# Shaping a minibinder against a Calothrix nucleotidyltransferase

An arginine sits on an exposed strand of a nucleotidyltransferase from Calothrix, offering a partner both a backbone to pair with and a long, charged side chain to lie against. A 63-residue minibinder is modelled across this site.

Target sequence: MNSVISDNHIKALKQIIPIFHQNNITYRITGGLAGNLYGSQWLLHDIDIEVAQKDMNKIEDLFQEYIAIALMRLVDDEFDLRIMTLEIEHIDVEINQAEEAFVFHNDLAVPLNHDLSIFNLIIFEKLELRVQPLDEIIKDKELIGRKKDLVDLRQLQENF

Starting binder: QEYEVTLGKKFTRAIFKAKMKEFREANKERGLTPRQLKAEFFDYLNEWKDEQGDDDLFVIRPI

Computed backbone of the complex, before any changes:
């Protein structure tokens, strides 16, 4: 049996999530980890966490010793958003701002318009995680055009 | 000082992160703050881009 969520991922989460809860950070787990929490077997690299704009500077202060890339606006072929990168337990943890986030569809920037108050609560390794809803993940990937990712996620959705 | 970093098609997010990781490791004993490390990393990246002779790899600009 292959575990795609490694011990180091678990250790990183245990250093982040309790602090987020203690400091009332508005967040959701997204990306590959969110998929894994719903049952995906995709190999996990980074931990992706989406947070509220109001909390970005607080997170930067709270995790200053872990900052690998300080807050910036990053534009690549898929996304245009504000991001900071932490490195914890040799895991990159990408903190993405939910507000003013865009994905590119046919070279046009489309706002994601994520609402952080909408999440599924998943217990993992004794952590209480706020996770982006699976139907929203599927909608985002349809918008981006990642067709092969969709097949696996739609199968997972049928099993819920 | 906030920056906007625009990545080209050949210079992926994975490559960007790998170069940053190498730069952090090479400079870990200098006692740089995260802000200082970021600024020096961006200077390093721009010099590296010039050595590659491909201006389309990325653009880093203050905003």
């Amino acid at each position: 049996m292959n575990s795609v969520i490694s011990d180091n991922h678990i250790k990183a989460l245990k250093q982040i999530i309790p602090i987020f809860h203690q400091n009332n950070i508005t967040y959701r787990i997204t990306g590959g980890l969110a998929g894994n929490l719903y049952g995906s077997q995709w190999l996990l690299h980074d931990i992706d966490i989406e947070v509220a704009q109001k909390d970005m500077n607080k997170i930067e202060d709270l995790f200053q010793e872990y900052i690998a890339i300080a807050l910036m606006r990053l534009v690549d072929d898929e996304f245009d958003l504000r991001i900071m990168t932490l490195e914890i337990e040799h895991i990159d943890v990408e903190i993405n701002q939910a507000e003013e986030a865009f994905v590119f569809h046919n070279d046009l920037a489309v706002p994601l318009n994520h609402d952080l108050s909408i999440f599924n609560l998943i217990i993992f390794e004794k952590l209480e995680l706020r996770v982006q809803p699976l139907d929203e993940i599927i909608k985002d990937k349809e918008l981006i055009g990642r067709k092969k990712d969709l097949v696996d996620l739609r199968q997972l959705q049928e099993n819920f | 000082q906030e920056y906007e970093v625009t990545l080209g098609k050949k210079f992926t997010r994975a490559i960007f992160k790998a170069k940053m990781k190498e730069f952090r490791e090479a400079n870990k004993e200098r006692g740089l703050t995260p802000r200082q490390l970021k600024a020096e990393f961006f200077d390093y990246l721009n010099e590296w881009k010039d050595e590659q002779g491909d201006d389309d790899l990325f653009v880093i600009r203050p905003i």

All structures and binding outcomes here are computed, and none has been measured.

That arginine is the target's Arg73. The binder's first strand pairs with it and with target Val75. The binder's first helix presents positive charges to target Asp46, Asp76, Glu87 and Glu94, and both its first and second helices touch the target loop from Ile67 to Leu71. Each step makes substitutions in the incumbent, the best design so far, and is judged against it.

## The first helix and the paired strand

Step 1 combines R13V and F16Y in the first helix. Binder Arg13 rests on target Leu74 and forms salt bridges with Asp76 and Glu94, while binder Phe16 lies against target Ile69 and Met72. Should the binder carry both substitutions, its predicted affinity will fall steeply, so neither is kept.

Val13 only grazes target Ile69 and Leu74, whereas Tyr16 retains the phenylalanine's partners. Removing a positive charge from an acidic patch is a likely cost, though the tyrosine may contribute.

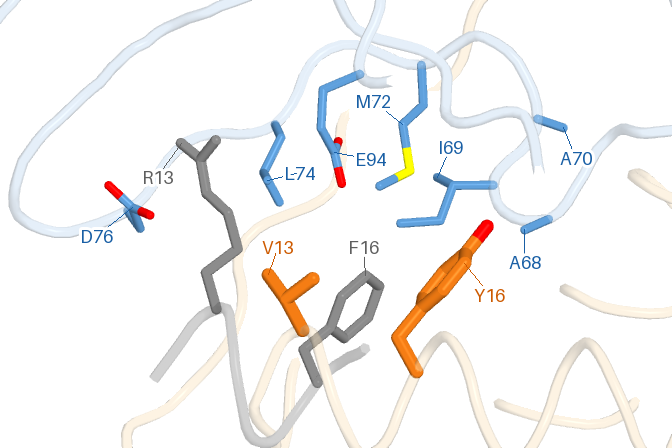
R13V and F16Y, with old side chains gray, new ones orange and target residues blue, including Ile69, Met72, Leu74, Asp76 and Glu94. Only one of the repeated predictions is pictured each time, with dashes for its possible hydrogen bonds; the discussion ignores those that don't recur across predictions.

Step 2 tries L7W and R24F. On the binder's strand, Leu7 touches target Leu74 and Asp76 and shares a backbone hydrogen bond with Val75. In its first helix, Arg24 touches target Ala68 and pairs with Glu87. The variant's computed affinity decreases sharply, and the starting design stays.

Trp7 lies on target Met72 and Leu74 without the backbone bond, and Phe24 meets target Ile67 with no salt bridge. The bulky indole may distort the strand pairing, compounding the lost charge.

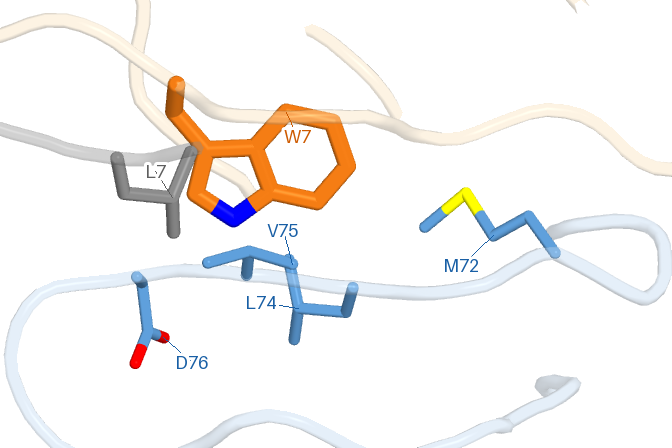
L7W beside target Met72, Leu74, Val75 and Asp76.

## The helices over the target's loop

Step 3 places K38F and E47A in the second helix. Binder Lys38 touches target Ala70 and hydrogen-bonds to the backbone of Leu71; binder Glu47 has no lasting target contact. The pair makes predicted binding stronger, and this variant becomes the incumbent.

Phe38 spreads over target Ile69, Ala70 and Met72, while Ala47 stays out of contact. Binder Arg24 gains a hydrogen bond to the target's Ala68 backbone, and binder Arg35 a salt bridge to target Glu60. A nonpolar side chain plausibly suits this greasy patch better than lysine, although the substitutions' effects cannot be separated.

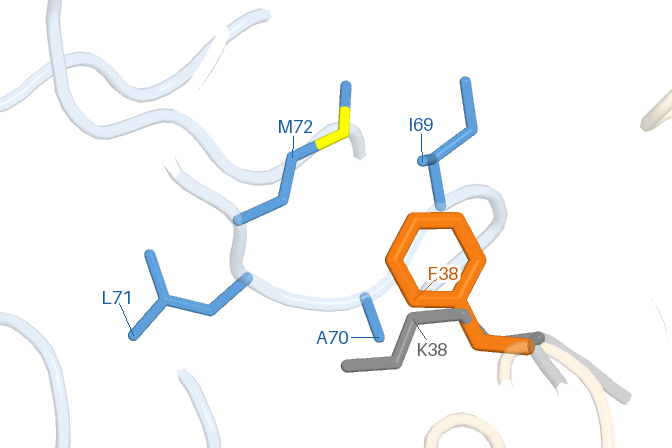
K38F beside target Ile69, Ala70, Leu71 and Met72.

Step 4 pairs F16Y with R24H. Binder Phe16 covers target Ile69 and Met72, and binder Arg24 engages target Ala68 and Glu87. The prediction for this pair on the target: probable impairment. The incumbent stays.

Tyr16 keeps the same neighbours, but His24 merely brushes target Ile67. Histidine is shorter than arginine and mostly uncharged, so it probably cannot replace the backbone bond or the salt bridge.

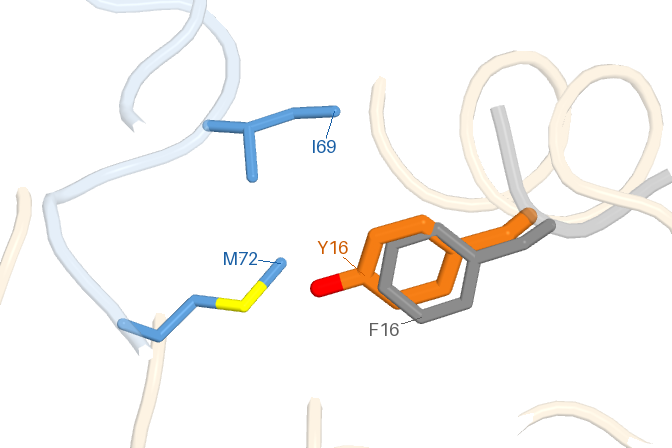
F16Y beside target Ile69 and Met72.

Step 5 introduces E2L and R24I. Glu2, in the loop before the binder's strand, forms a salt bridge with target Arg82, and binder Arg24 holds target Ala68 and Glu87. Evaluated computationally, the substitutions hurt binding, and both are dropped.

Leu2 settles on target Leu71 and Met72, and Ile24 keeps only packing against target Ala68. Nonpolar contact apparently fails to repay the lost polar bonds, even with new salt bridges elsewhere.

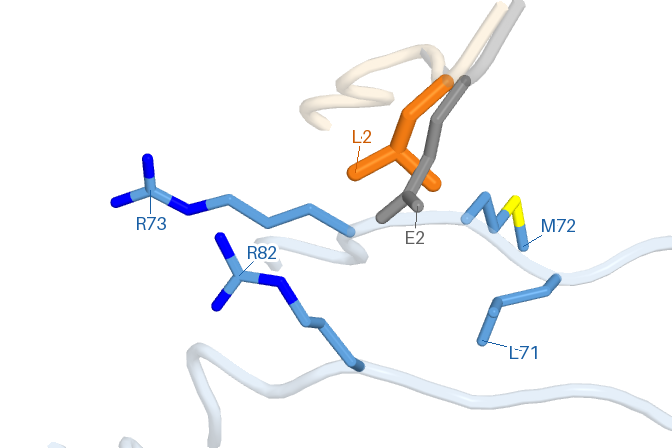
E2L among target Leu71, Met72, Arg73 and Arg82.

Step 6 joins F16Y to R35K. Binder Phe16 sits on target Ile69 and Met72, and Arg35, in the binder's second helix, pairs with target Glu60. Basically, the combination pushes predicted binding downward and is set aside.

Lys35 loses the salt bridge and only skims target Gln64. Tyr16 again keeps its partners, but its hydroxyl may be poorly accommodated among nonpolar side chains. Either substitution could be responsible.

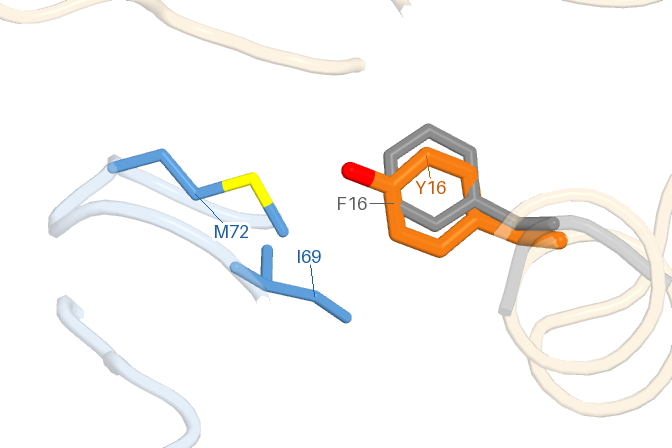
F16Y with target Ile69 and Met72.

## The strand edge and the start of the second helix

Step 7 makes V5Q and R24K. Binder Val5 lies on target Met72 and Leu74 and pairs its backbone with Arg73 and Val75; binder Arg24 reaches target Ala68 and Glu87. Should the binder carry these substitutions, its affinity is expected to fall a long way, so the incumbent stands.

The variant cannot be placed reliably on the target, leaving no contacts to interpret. One possibility is that polar glutamine unsettles a spot suited to valine, which favors strands.

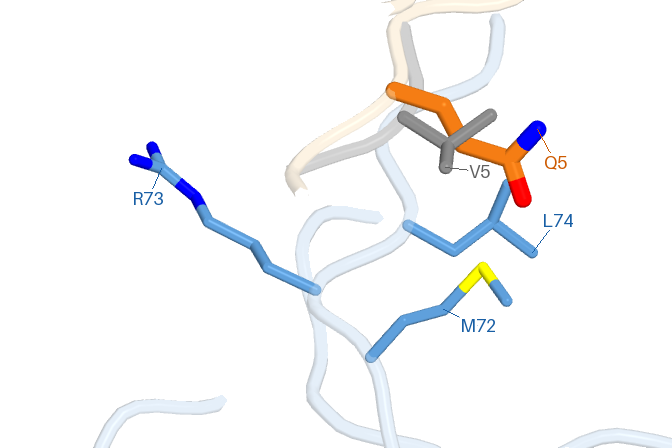
V5Q near target Met72, Arg73 and Leu74.

Step 8 tests F16Y with P34S. Binder Phe16 contacts target Ile69 and Met72, and Pro34, in the binder's second helix, leans on target Gln64 and Ile67. The variant's modelled affinity decreases, and it is discarded.

Tyr16 now keeps only target Met72, and Ser34 scarcely reaches the proline's partners. Thinner nonpolar packing at either position could explain the decline.

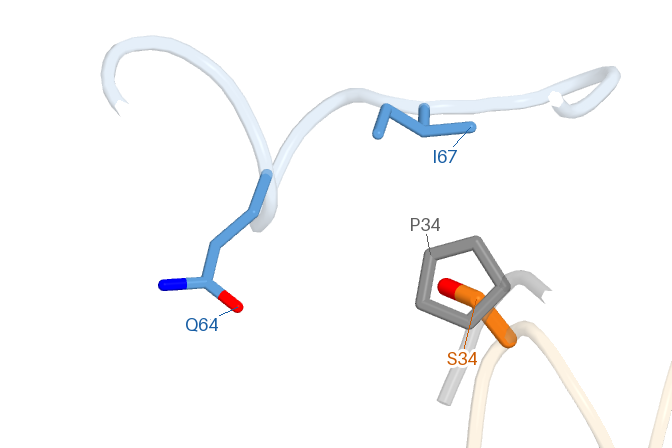
P34S beside target Gln64 and Ile67.

Step 9 brings Y3I and P34I. Binder Tyr3 pairs through its backbone with target Arg73, and binder Pro34 touches target Gln64 and Ile67. The forecast on the target: probable impairment, so neither carries forward.

Ile3 preserves the backbone bond, and Ile34 still meets target Ile67, though not Gln64. These modest contact changes do not clearly explain the result.

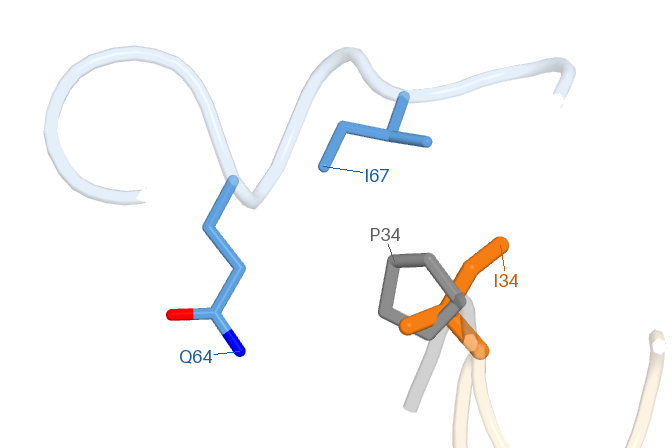
P34I beside target Gln64 and Ile67.

Step 10 combines V5Q and R13I. Binder Val5 runs along the target strand from Met72 to Val75, and binder Arg13 reaches across target Leu74 to Asp76 and Glu94. In the computed evaluation, the pair hurts binding badly and is rejected.

The binder shifts position. Gln5 hardly touches the target strand and loses its backbone pairing. Ile13 contacts target Leu74 and Asp76, with a backbone hydrogen bond to the latter, but cannot form salt bridges. Weakening strand pairing and charge pairing together probably accounts for the drop.

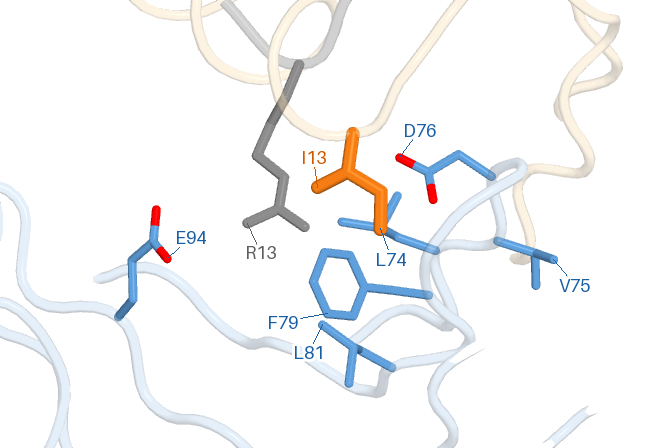
R13I with target residues including Leu74, Asp76 and Glu94.

Step 11 puts Y3Q and L7M into the binder's strand, where Tyr3 bonds to the backbone of target Arg73, and Leu7 to that of target Val75 while touching Leu74 and Asp76. Basically, this pushes expected binding far downward, and the incumbent remains.

No dependable bound arrangement emerges, so contacts cannot supply a reason. Both new side chains are flexible and might support the strand less well.

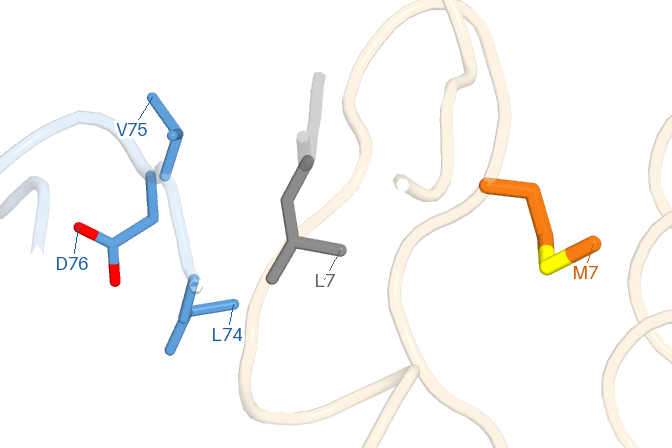
L7M laid onto the earlier design's pose, beside target Leu74, Val75 and Asp76.

## The helix faces and their neighbours

Step 12 tries R13K and R35V. Binder Arg13 lies on target Leu74 and bridges to Asp76 and Glu94, while binder Arg35 pairs with target Glu60. Should the binder carry both, its predicted affinity will hold about steady. The incumbent is retained.

Lys13 keeps target Leu74 and the Glu94 salt bridge, and Val35 makes no stable contact. This suggests that lysine can supply the charge at position 13 and that the bridge to target Glu60 is dispensable.

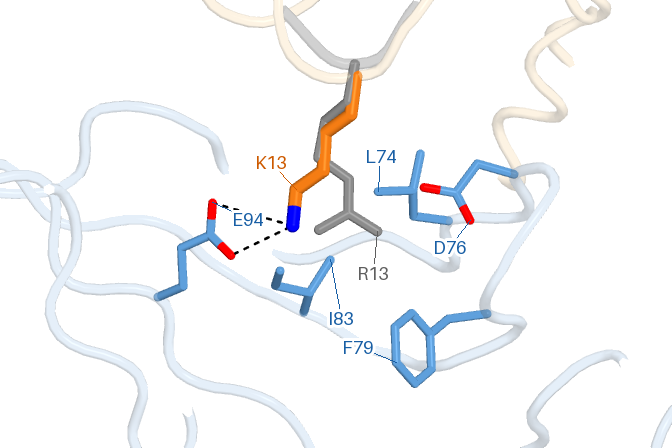
R13K with target residues including Leu74, Asp76 and Glu94.

Step 13 introduces K21M and F38Y. Lys21, in the binder's first helix, just brushes target Glu87, and binder Phe38 covers target Ile69, Ala70 and Met72. The variant's computed affinity decreases, and it is not kept.

Met21 only grazes target Ala68 and Glu87. Tyr38 stays on target Ile69 and Ala70, leaves Met72, and hydrogen-bonds to the backbone of Ala68 and Ala70. Such bonds may not repay the cost of stripping water from a hydroxyl, though the lysine's lost charge could also matter.

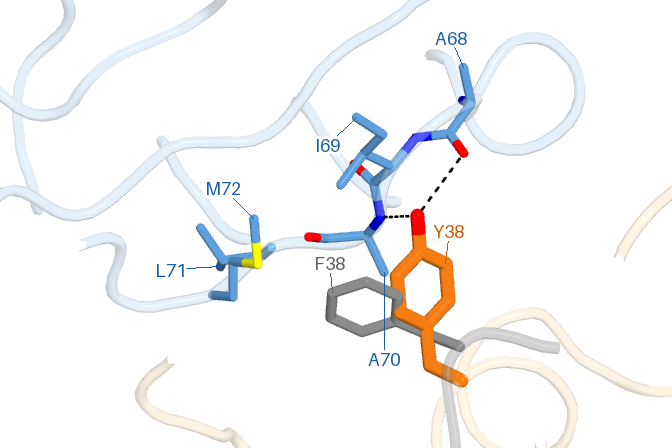
F38Y beside the target stretch from Ala68 to Met72.

Step 14 pairs E2Y with F38K. Binder Glu2 bridges to target Arg82, and binder Phe38 rests on target Ile69, Ala70 and Met72. Together they make modelled binding weaker, leaving the incumbent in place.

Tyr2 lies along target Leu71, Met72 and Arg73, while Lys38 resumes its original contacts with target Ala70 and Leu71. Because binder Ala47 is still present, the decline supports a nonpolar preference at position 38, although E2Y clouds the comparison.

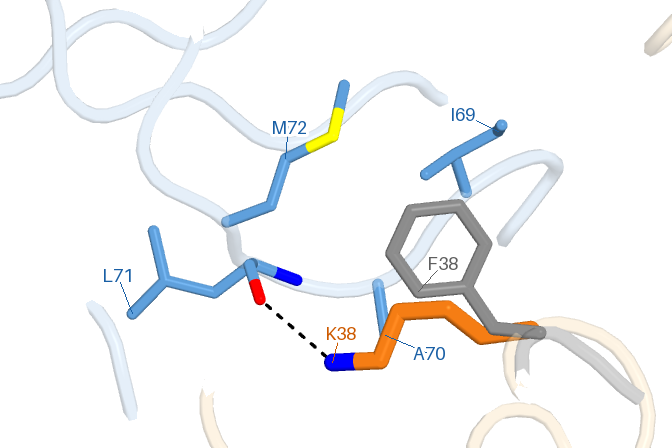
F38K beside target Ile69, Ala70, Leu71 and Met72.

Step 15 changes adjacent binder residues with P34V and R35F. Pro34 touches target Gln64 and Ile67, and Arg35 pairs with target Glu60. The prediction on the target: probably a wash, so the incumbent continues.

Val34 keeps target Ile67, and Phe35 lies against target Glu60 and Ala70. The salt bridge again looks optional. The contacts do not show why valine passes here when the Ile34 variant fares worse; the accompanying substitutions may be the difference.

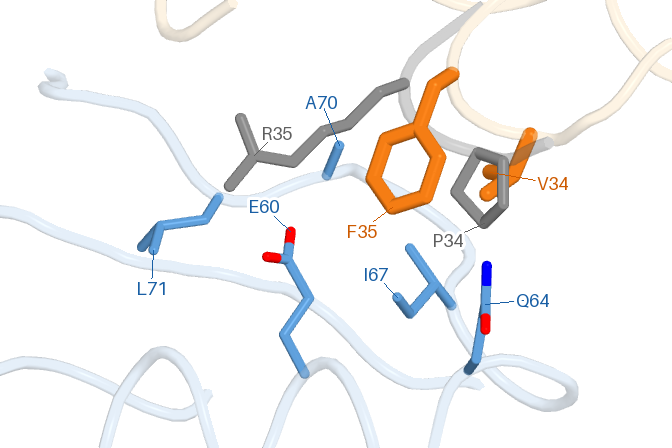
P34V and R35F near target Glu60, Gln64, Ile67 and Ala70.

Step 16 makes E4K and F38L. Glu4, on the binder's strand, lies against target Arg73 and Val75, and binder Phe38 spans target Ile69, Ala70 and Met72. Evaluated by computation, the pair helps binding, and the variant becomes the incumbent.

Lys4 rests on target Arg73 despite their like charges, and Leu38 touches only target Ala70. Binder Ile63 gains contact with target Arg73, while binder Val5 loses target Met72. Leucine keeps position 38 nonpolar, but these contacts do not readily explain the gain, and neither substitution can be credited alone.

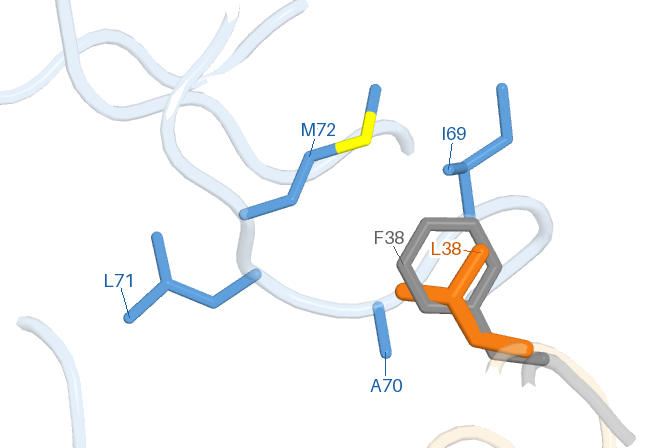
F38L beside target Ile69, Ala70, Leu71 and Met72.

## Around the binder's amino terminus

Step 17 combines E2Y and F16L. Binder Glu2 lies against target Arg82 in a salt bridge, and binder Phe16 covers target Ile69 and Met72. Basically, the pair moves predicted binding almost nowhere, and the incumbent stays.

Tyr2 touches target Leu71, and Leu16 lightly meets target Met72 and Leu74. Binder Lys21 gains a salt bridge with target Glu87. Neither the charge at position 2 nor the ring at 16 appears essential, though opposing effects could be cancelling.

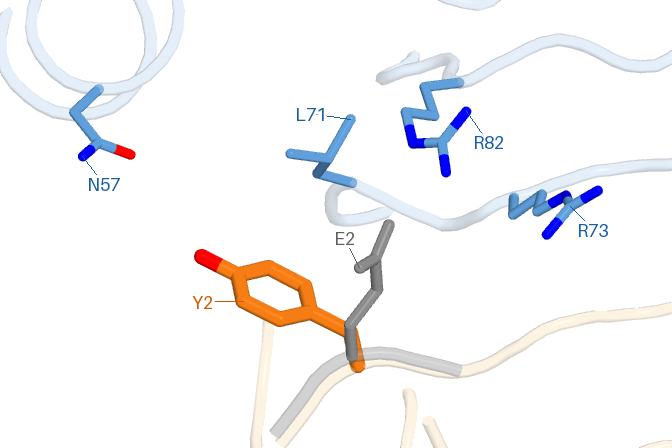
E2Y among target Asn57, Leu71, Arg73 and Arg82.

Step 18 tests Y3R and L7E. Binder Tyr3 and Leu7 pair with the backbone of target Arg73 and Val75 respectively, and Leu7 also touches target Leu74 and Asp76. Should the binder carry these charges, its predicted affinity will fall greatly, so neither is adopted.

Arg3 and Glu7 lose steady contact as the binder repositions, and its Arg61 pairs with the backbone of target Arg73 instead. Repulsion is a plausible cause, since the old arrangement would put Glu7 near target Asp76, as is the loss of leucine's packing.

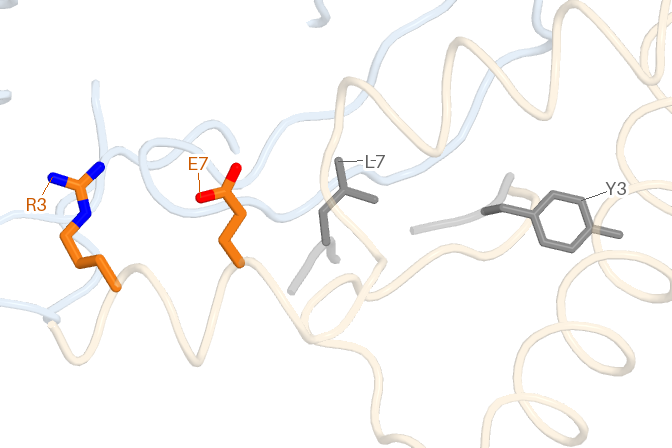
Y3R and L7E, with the old binder laid onto the new pose and no target residue drawn.

## The whole interface

The best design overall comes from step 16. It differs from the start by E4K, K38L and E47A, is predicted to bind far better, and has a confidently modelled interface.

Final binder: QEYKVTLGKKFTRAIFKAKMKEFREANKERGLTPRQLLAEFFDYLNAWKDEQGDDDLFVIRPI

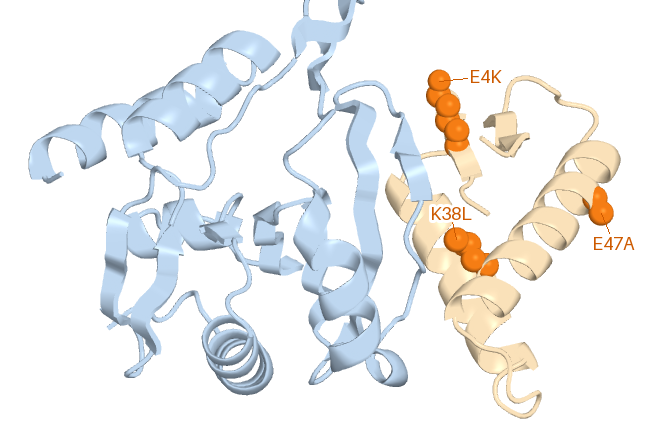
The final complex, with the target pale blue, the binder pale orange and the side chains changed by E4K, K38L and E47A as orange spheres.

Because substitutions come in pairs, preferences at single positions are inferences. The predictions chiefly favor a binder strand paired with target Arg73 and Val75, with Tyr3 retained and nonpolar Val5 and Leu7 against target Leu74. Every variant altering those binder positions fares worse, usually by a wide margin.

In the binder's first helix, they favor arginine or lysine at 13, facing target Glu94, and arginine at 24, reaching target Ala68 and Glu87. Phenylalanine or leucine suits binder positions 16 and 38, near the target's nonpolar stretch from Ile69 to Met72. Binder positions 2 and 35 look more permissive, and proline remains the safest choice at 34.

The predictions argue against glutamine at binder position 5, tryptophan, methionine or glutamate at 7, uncharged residues at 13, any tested replacement at 24, tyrosine at 16 or 38, and lysine at 38.